Researcher: The target is a GIY-YIG domain-containing protein from Sphingomonas sanguinis.

Target sequence: MIEAELQSLDFSLWAKIQLKHDRLRFDYKARPADRREGFVYAWVWTTSDGQAKEICYVGKAGGTLAARAGQHREGFKGNGRGGALAASIRPCLADGEMWVWARHSAEQEIFGQRVSLCASEELALFGRLKPSWNKLLPKR

Starting minibinder: SELRKILKEYFDKIKKKNGQHISPIDILDALEDFLQKQLDTGENPELAEALSPGEFQKIMDKLDKAAESGSPEDILKVFEKD

This is the structural model for those sequences.
Amino acid sequence: MIEAELQSLDFSLWAKIQLKHDRLRFDYKARPADRREGFVYAWVWTTSDGQAKEICYVGKAGGTLAARAGQHREGFKGNGRGGALAASIRPCLADGEMWVWARHSAEQEIFGQRVSLCASEELALFGRLKPSWNKLLPKR
Amino acid sequence: SELRKILKEYFDKIKKKNGQHISPIDILDALEDFLQKQLDTGENPELAEALSPGEFQKIMDKLDKAAESGSPEDILKVFEKD
């Protein structure tokens, strides 16, 4: 159900999130050096039987997915939003896997400039996917 | 490989900057941060060609094992194996 909905929205598996030496590592399942910019992504908790059970977090990358993954790694050690994500993900990784599903967002020409719609898509996905963690995180 | 050469050069910089008492886990963290920065910027096309999903995971697995030994020299051996 979760996987089918994400696939219908043109999301695909990008990486598995791991904890190594108390830090995030992204085990890439797609090319990590993808230079396209403008993505939306979801963190999906999957049990050991392979069933996607929960969409935990939705975000956007204005640049590349790799740059955004780096920001998550850097923030993971902090006390703000990154620290809250660390507190939330640790129990999930004890009992399953966390996967990143990503979509290259649509683009539109506005005032002669090519613009990613990733910010608009992220907002729509909050309503569509209702991720469980986003409302619980400290505000930016 | 070019990935191993780039990582070894950065490993040498980490050791030179930090002297003789940097832990293997701290070296691993610095190497991973360096790799992440290279992915973020895309400034090194040869690295981008070397960092397929499989190759990235292979090198990180080897570095994880080496760092668990408690000896920085084991990390250096990862760069010598090819």
């Amino acid at each position: 159900m979760i996987e089918a909905e994400l696939q219908s929205l043109d999301f695909s598996l990008w990486a598995k999130i791991q904890l190594k030496h108390d830090r995030l590592r992204f085990d890439y399942k797609a090319r990590p050096a993808d230079r396209r910019e403008g993505f939306v992504y979801a963190w999906v908790w999957t049990t050991s039987d392979g069933q996607a059970k929960e969409i935990c977090y939705v975000g956007k990358a204005g640049g590349t997915l790799a740059a955004r993954a780096g920001q998550h790694r850097e923030g993971f050690k902090g006390n703000g939003r990154g620290g809250a994500l660390a507190a939330s993900i640790r129990p999930c990784l004890a009992d399953g896997e966390m996967w990143v599903w990503a979509r290259h967002s649509a683009e539109q020409e506005i005032f002669g400039q090519r613009v990613s719609l990733c910010a608009s898509e992220e907002l729509a996905l909050f309503g569509r996917l209702k991720p469980s963690w986003n409302k619980l995180l400290p505000k930016r | 490989s070019e990935l191993r050469k780039i990582l070894k050069e950065y490993f040498d910089k980490i050791k030179k900057k930090n002297g003789q008492h940097i832990s293997p886990i701290d070296i691993l963290d610095a190497l991973e941060d360096f790799l992440q920065k290279q992915l973020d910027t895309g400034e090194n096309p040869e690295l981008a060609e070397a960092l397929s999903p499989g190759e990235f995971q292979k090198i990180m697995d080897k570095l994880d094992k080496a760092a668990e030994s408690g000896s920085p020299e084991d990390i250096l051996k990862v760069f010598e194996k090819d």

Modeller: All structures and changes in binding here are predictions, not measurements.

Researcher: How does the first candidate, D33S+Q36E, compare with the starting template?

Modeller: It performs about equally in silico, so the template stays. In binder helix 2, S33 replaces a salt bridge to target R73 with a hydrogen bond. E36 pairs with that arginine but gives up hydrogen bonds to target Y28 and the A66 backbone, so gains and losses may cancel.

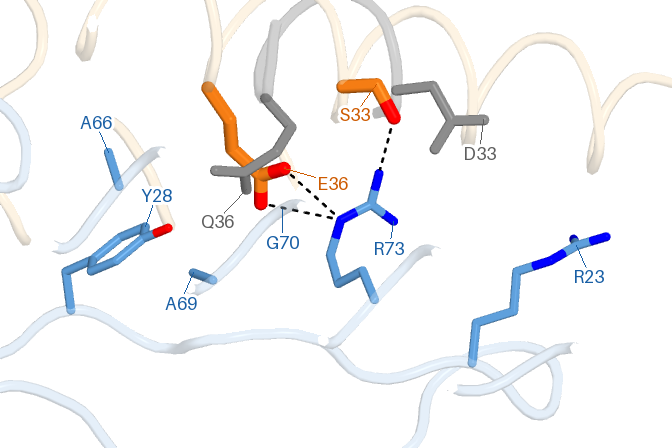
D33S+Q36E near target Y28, A66 and R73, with old side chains gray, new ones orange and target residues blue. These views use one predicted model apiece and draw its polar contacts as dashes; the text follows the consensus of the predictions, so the two can differ.

Researcher: What about P53A+Q57N?

Modeller: This outperforms in silico and becomes the template. In binder helix 4, alanine gives up proline's packing on the target's K29–P32 loop. The shorter N57 still touches target D27 and adds hydrogen bonds to it and the Y28 backbone, which may explain the gain.

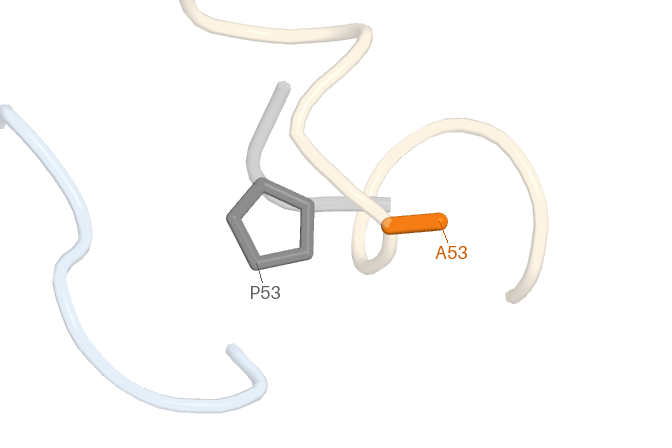
P53A, with the old binder laid onto the new pose.

Researcher: And E49V+D64E?

Modeller: The pair is predicted to destabilize the complex greatly. In the template, E49 in helix 3 forms a salt bridge with target R31, and D64 in helix 4 with target R25. Valine removes one charge and glutamate extends the other, but no reliable pose emerges to show which matters.

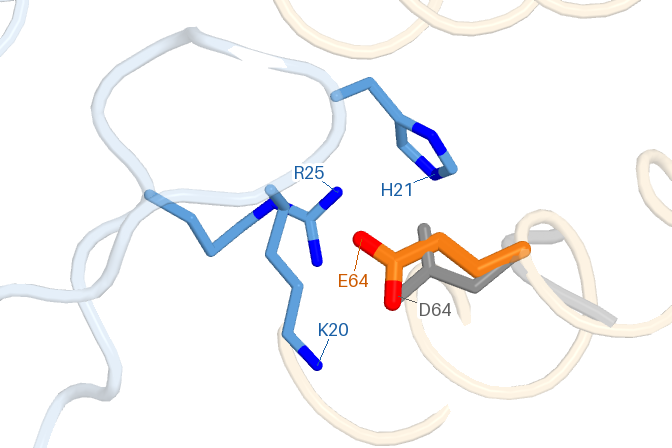
D64E laid onto the earlier pose, near target K20, H21 and R25.

Researcher: Next is L28K+D33E.

Modeller: It underperforms severely in silico, and its placement is uncertain. Binder L28 rests against target H21, while binder D33 pairs with target R23 and R73. Adding lysine near those arginines could be unfavorable, though the longer acid may also contribute.

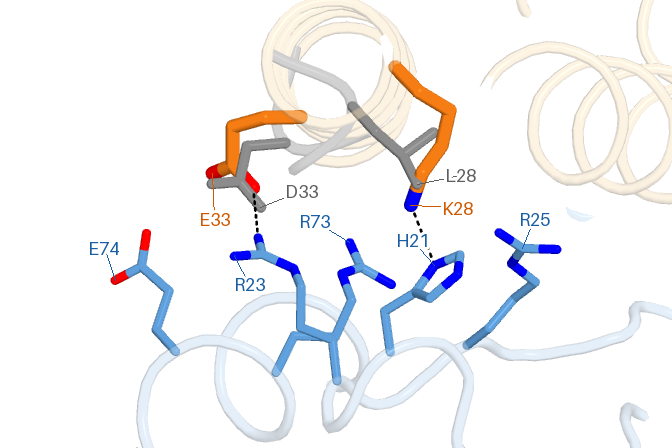
L28K+D33E near target H21, R23 and R73.

Researcher: How does I25Q+E49D fare?

Modeller: Strong destabilization is predicted. Binder Q25 keeps isoleucine's contact with target H21 and adds a hydrogen bond, while D49 switches its salt bridge from target R31 to R35. Binder D29 loses target R73 and binder L39 loses target P32, suggesting a wider disturbance.

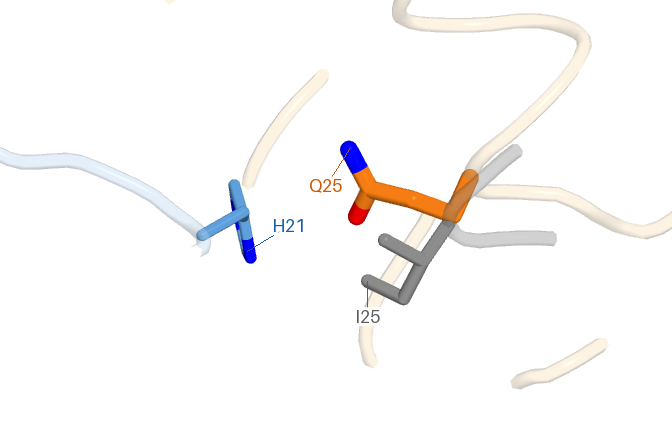
I25Q beside target H21.

Researcher: What happens with L28V+E32Y?

Modeller: Predicted stability hardly changes, and the template stands. Binder V28 leaves target H21 and only grazes R25. In helix 2, Y32 loses glutamate's salt bridges to target R25 and R73 but still lies against both and hydrogen-bonds to the F26 backbone. Aromatic rings pair well with arginine, which may compensate.

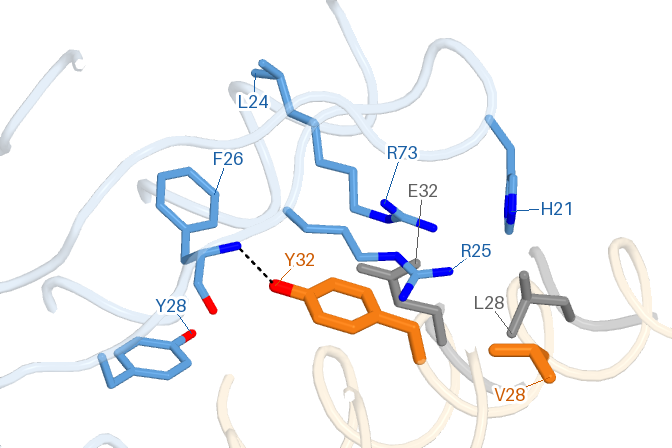
L28V+E32Y near target H21, R25, F26 and R73.

Researcher: And D33S+D40S?

Modeller: These are predicted to stabilize the complex, and both carry forward. Binder S33 exchanges salt bridges to target R23 and R73 for hydrogen bonds to R73 and E74. S40 keeps its contacts with target R35 and A67 but moves a hydrogen bond from the A67 backbone to that of A66. Small, neutral hydroxyls may suit this helix, which carries an acid as well as a base.

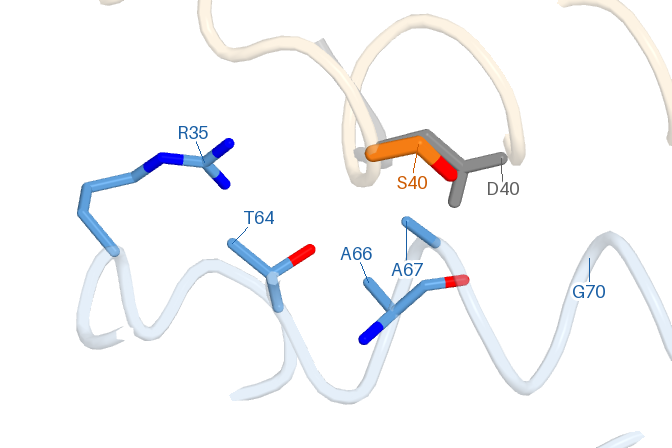
D40S near target R35, A66 and A67.

Researcher: What does L39M+F56D do?

Modeller: It underperforms by a wide margin in silico. Binder M39 retains target Y28 and A33 but loses leucine's contacts with P32 and R35. In helix 4, D56 abandons phenylalanine's packing on target Y28. An acid is probably a poor substitute in this nonpolar cluster.

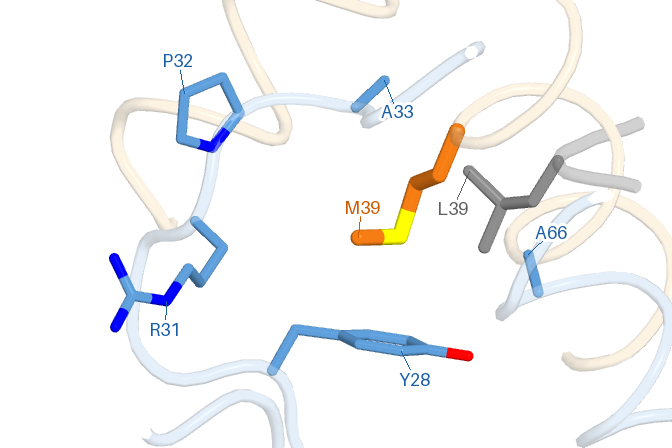
L39M near target Y28, P32 and A33.

Researcher: How about L28A+F56I?

Modeller: This one underperforms in silico. Binder A28 no longer reaches target H21, while I56 keeps target Y28 and adds P32. Binder salt bridges from D26 to target R23 and from E49 to target R31 also vanish, so the cause is unclear.

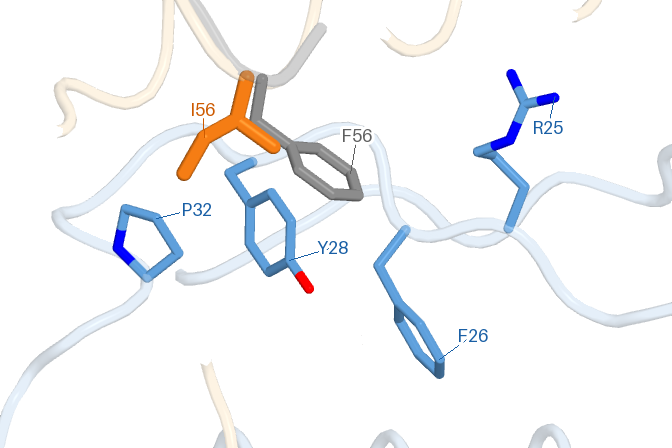
F56I near target Y28 and P32.

Researcher: Next comes L39Q+E68F.

Modeller: The complex is predicted to be far less stable, with no dependable pose. Binder L39 normally nestles against target Y28, P32 and A33, and E68 in helix 4 touches target H21. A polar amide may fit the first site poorly, but the added ring could matter too.

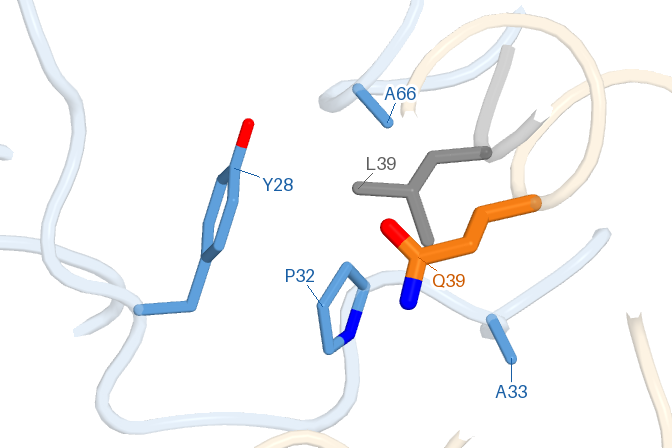
L39Q near target Y28, P32 and A33.

Researcher: And D29Y+L51Y?

Modeller: In silico, it underperforms heavily. Binder Y29 still touches target R23 and R73 but lacks aspartate's salt bridges to them and K77. Loop residue Y51 reaches target Y28, K29 and A30, where leucine only brushed P32. That gain apparently cannot offset the lost charge pairs and binder Q36's detachment from target A66 and G70.

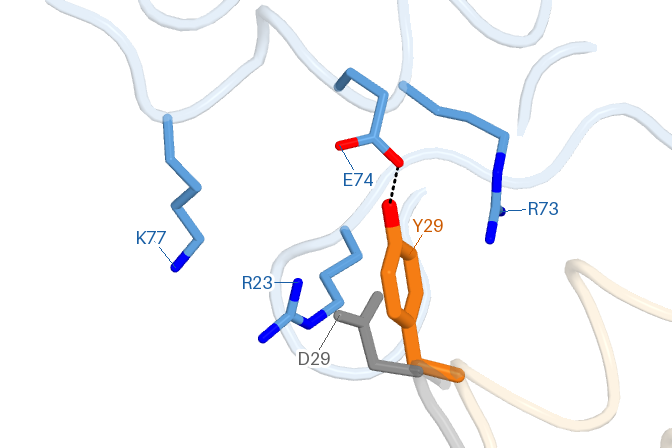
D29Y near target R23, R73 and K77.

Researcher: What is the prediction for L28F+E49K?

Modeller: It is expected to destabilize the complex sharply, and the pose is unresolved. Phenylalanine adds bulk where binder L28 meets target H21. Lysine reverses the charge that paired with target R31, so crowding and repulsion are both plausible.

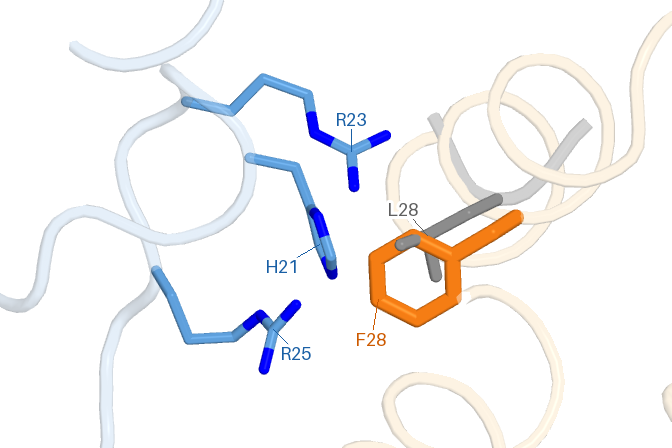
L28F near target H21, R23 and R25.

Researcher: And L28A+F56Y?

Modeller: It matches the template in silico without replacing it. Binder A28 again loses target H21, and Y56 preserves the packing on target Y28. This candidate differs from L28A+F56I only at position 56, so in that setting the predictions favor the aromatic ring over isoleucine.

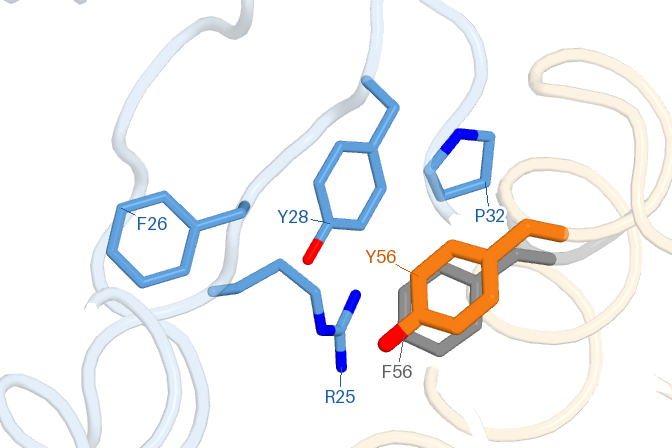
F56Y near target Y28 and P32.

Researcher: How does Q36R+E68R compare?

Modeller: A large destabilization is predicted. Binder R36 keeps the hydrogen bond to target Y28 but loses glutamine's hold on A66 and G70. Binder R68 still touches target H21 but brings positive charge near K20, which probably repels it.

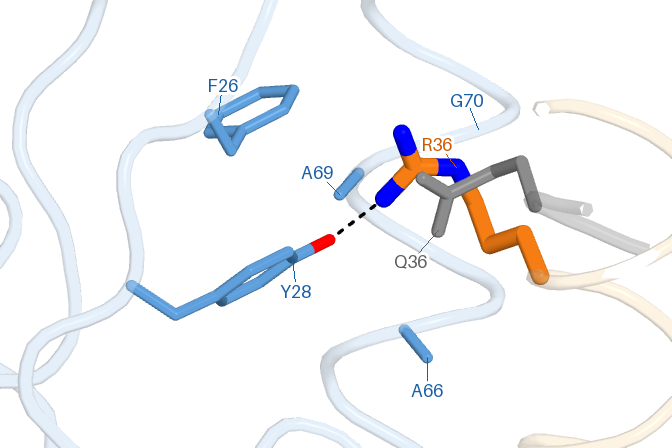
Q36R near target Y28, A66 and G70.

Researcher: What about L28I+E68K?

Modeller: Predicted stability is essentially level, so neither change is kept. Binder I28 only brushes target H21 and R25, and K68 lets go of H21. Both original contacts seem dispensable here, although new ones from binder S52 to target P32 and A33 may compensate.

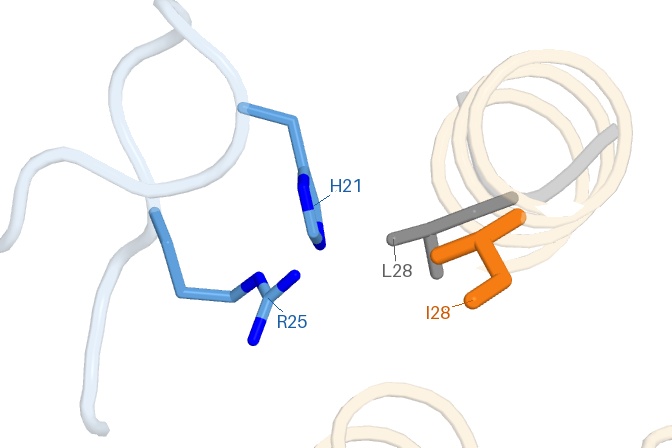
L28I near target H21 and R25.

Researcher: Next is E49D+A50K.

Modeller: It outperforms in silico and becomes the template. In binder helix 3, the salt bridge from position 49 to target R31 gives way to backbone hydrogen bonds from D49 and A48. K50, replacing an alanine without steady contacts, only skims that arginine. The helix may sit better, but E49D also appeared in a strongly disfavored pair, so it earns no credit alone.

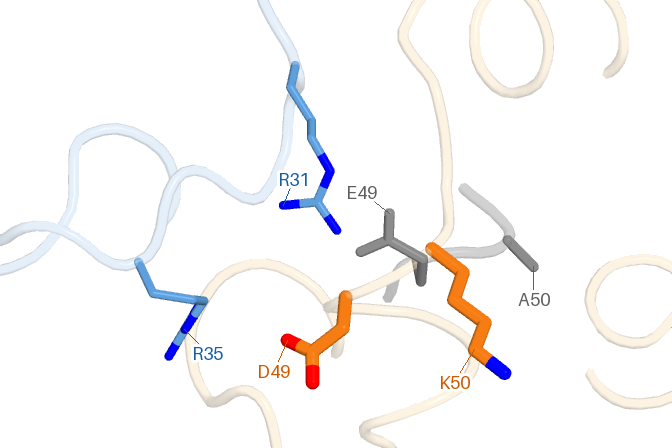
E49D+A50K near target R31 and R35.

Researcher: And Q20G+Q36E?

Modeller: This is predicted to destabilize the complex substantially. Binder loop position 20 has no lasting target contact either way, though glycine could loosen the fold. E36 gains a salt bridge to target R73 but loses the hydrogen bond to the A66 backbone, as does binder S40.

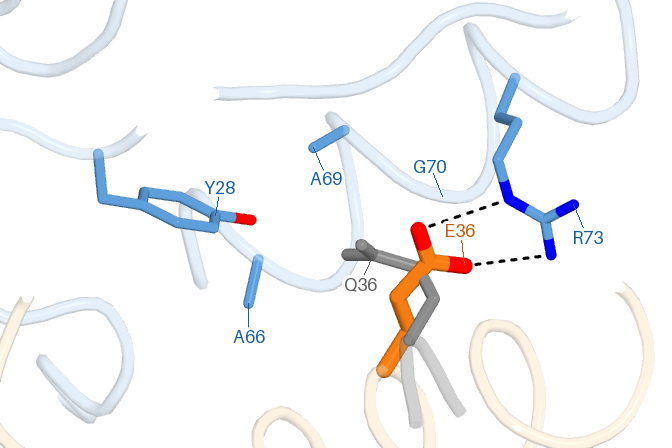
Q36E near target A66, G70 and R73.

Researcher: What about Q36E+E68D?

Modeller: It underperforms badly in silico. Binder D68 adds a hydrogen bond to target H21, while E36 again trades target A66 for R73 and also leaves G70. Unlike glutamine, glutamate cannot donate a side-chain hydrogen bond to a backbone carbonyl. That may matter more now, since Q36E with D33S was neutral in the starting design.

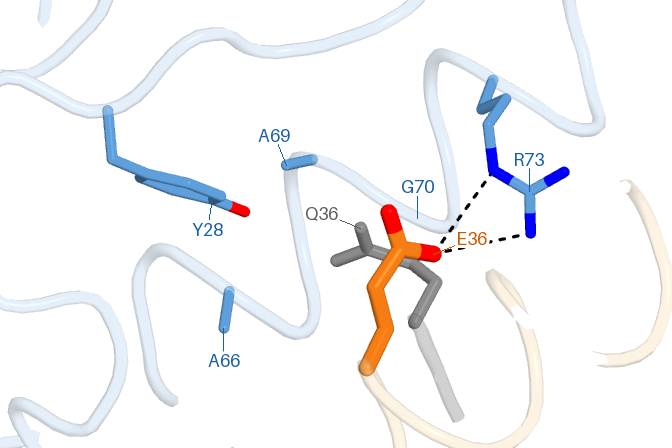
Q36E near target Y28, A66 and R73.

Researcher: And A67V+E68D?

Modeller: The prediction is a much less stable complex. Binder V67 gains contact with target H21, which the shortened residue 68 now scarcely reaches. Binder Q36 and S40 both lose target A66, suggesting that changes at this end shift the whole binder.

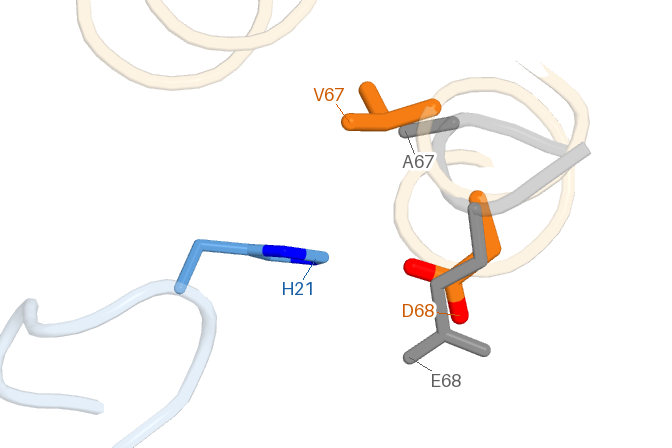
A67V+E68D beside target H21.

Researcher: Which design is best overall?

Modeller: The template carrying D33S+D40S+E49D+A50K+P53A+Q57N far outperforms the start in silico, with a confidently predicted interface.

Final sequence: SELRKILKEYFDKIKKKNGQHISPIDILDALESFLQKQLSTGENPELADKLSAGEFNKIMDKLDKAAESGSPEDILKVFEKD

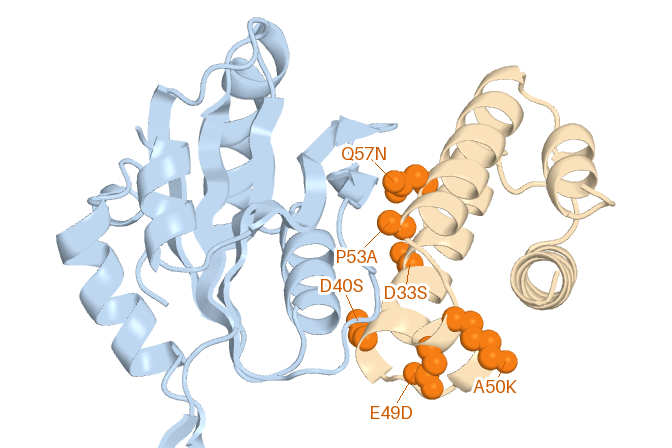
The final complex, with the target pale blue, the binder pale orange and changed side chains as orange spheres.

Researcher: What does this target want from a binder?

Modeller: The predictions favor acids at binder positions 29, 32 and 64 facing target R23, R25 and R73, although tyrosine is tolerated at 32 alongside V28. They favor leucine at 39 against target P32 and A33, and an aromatic ring at 56 against target Y28. Neutral polar side chains suit the target's backbone: binder Q36 and S40 at target A66, and N57 at target D27 and Y28. Binder S33, A53 and D49 with K50 belong to the favored pairs. Near target H21, the best design keeps binder I25 and L28, with some room for smaller or similar aliphatic residues at 28.

The predictions discourage a charge at 36 in the later templates, polar replacements at 39 or 56, and lysine or phenylalanine at 28. Because every candidate pairs two changes, these single-position preferences remain inferences.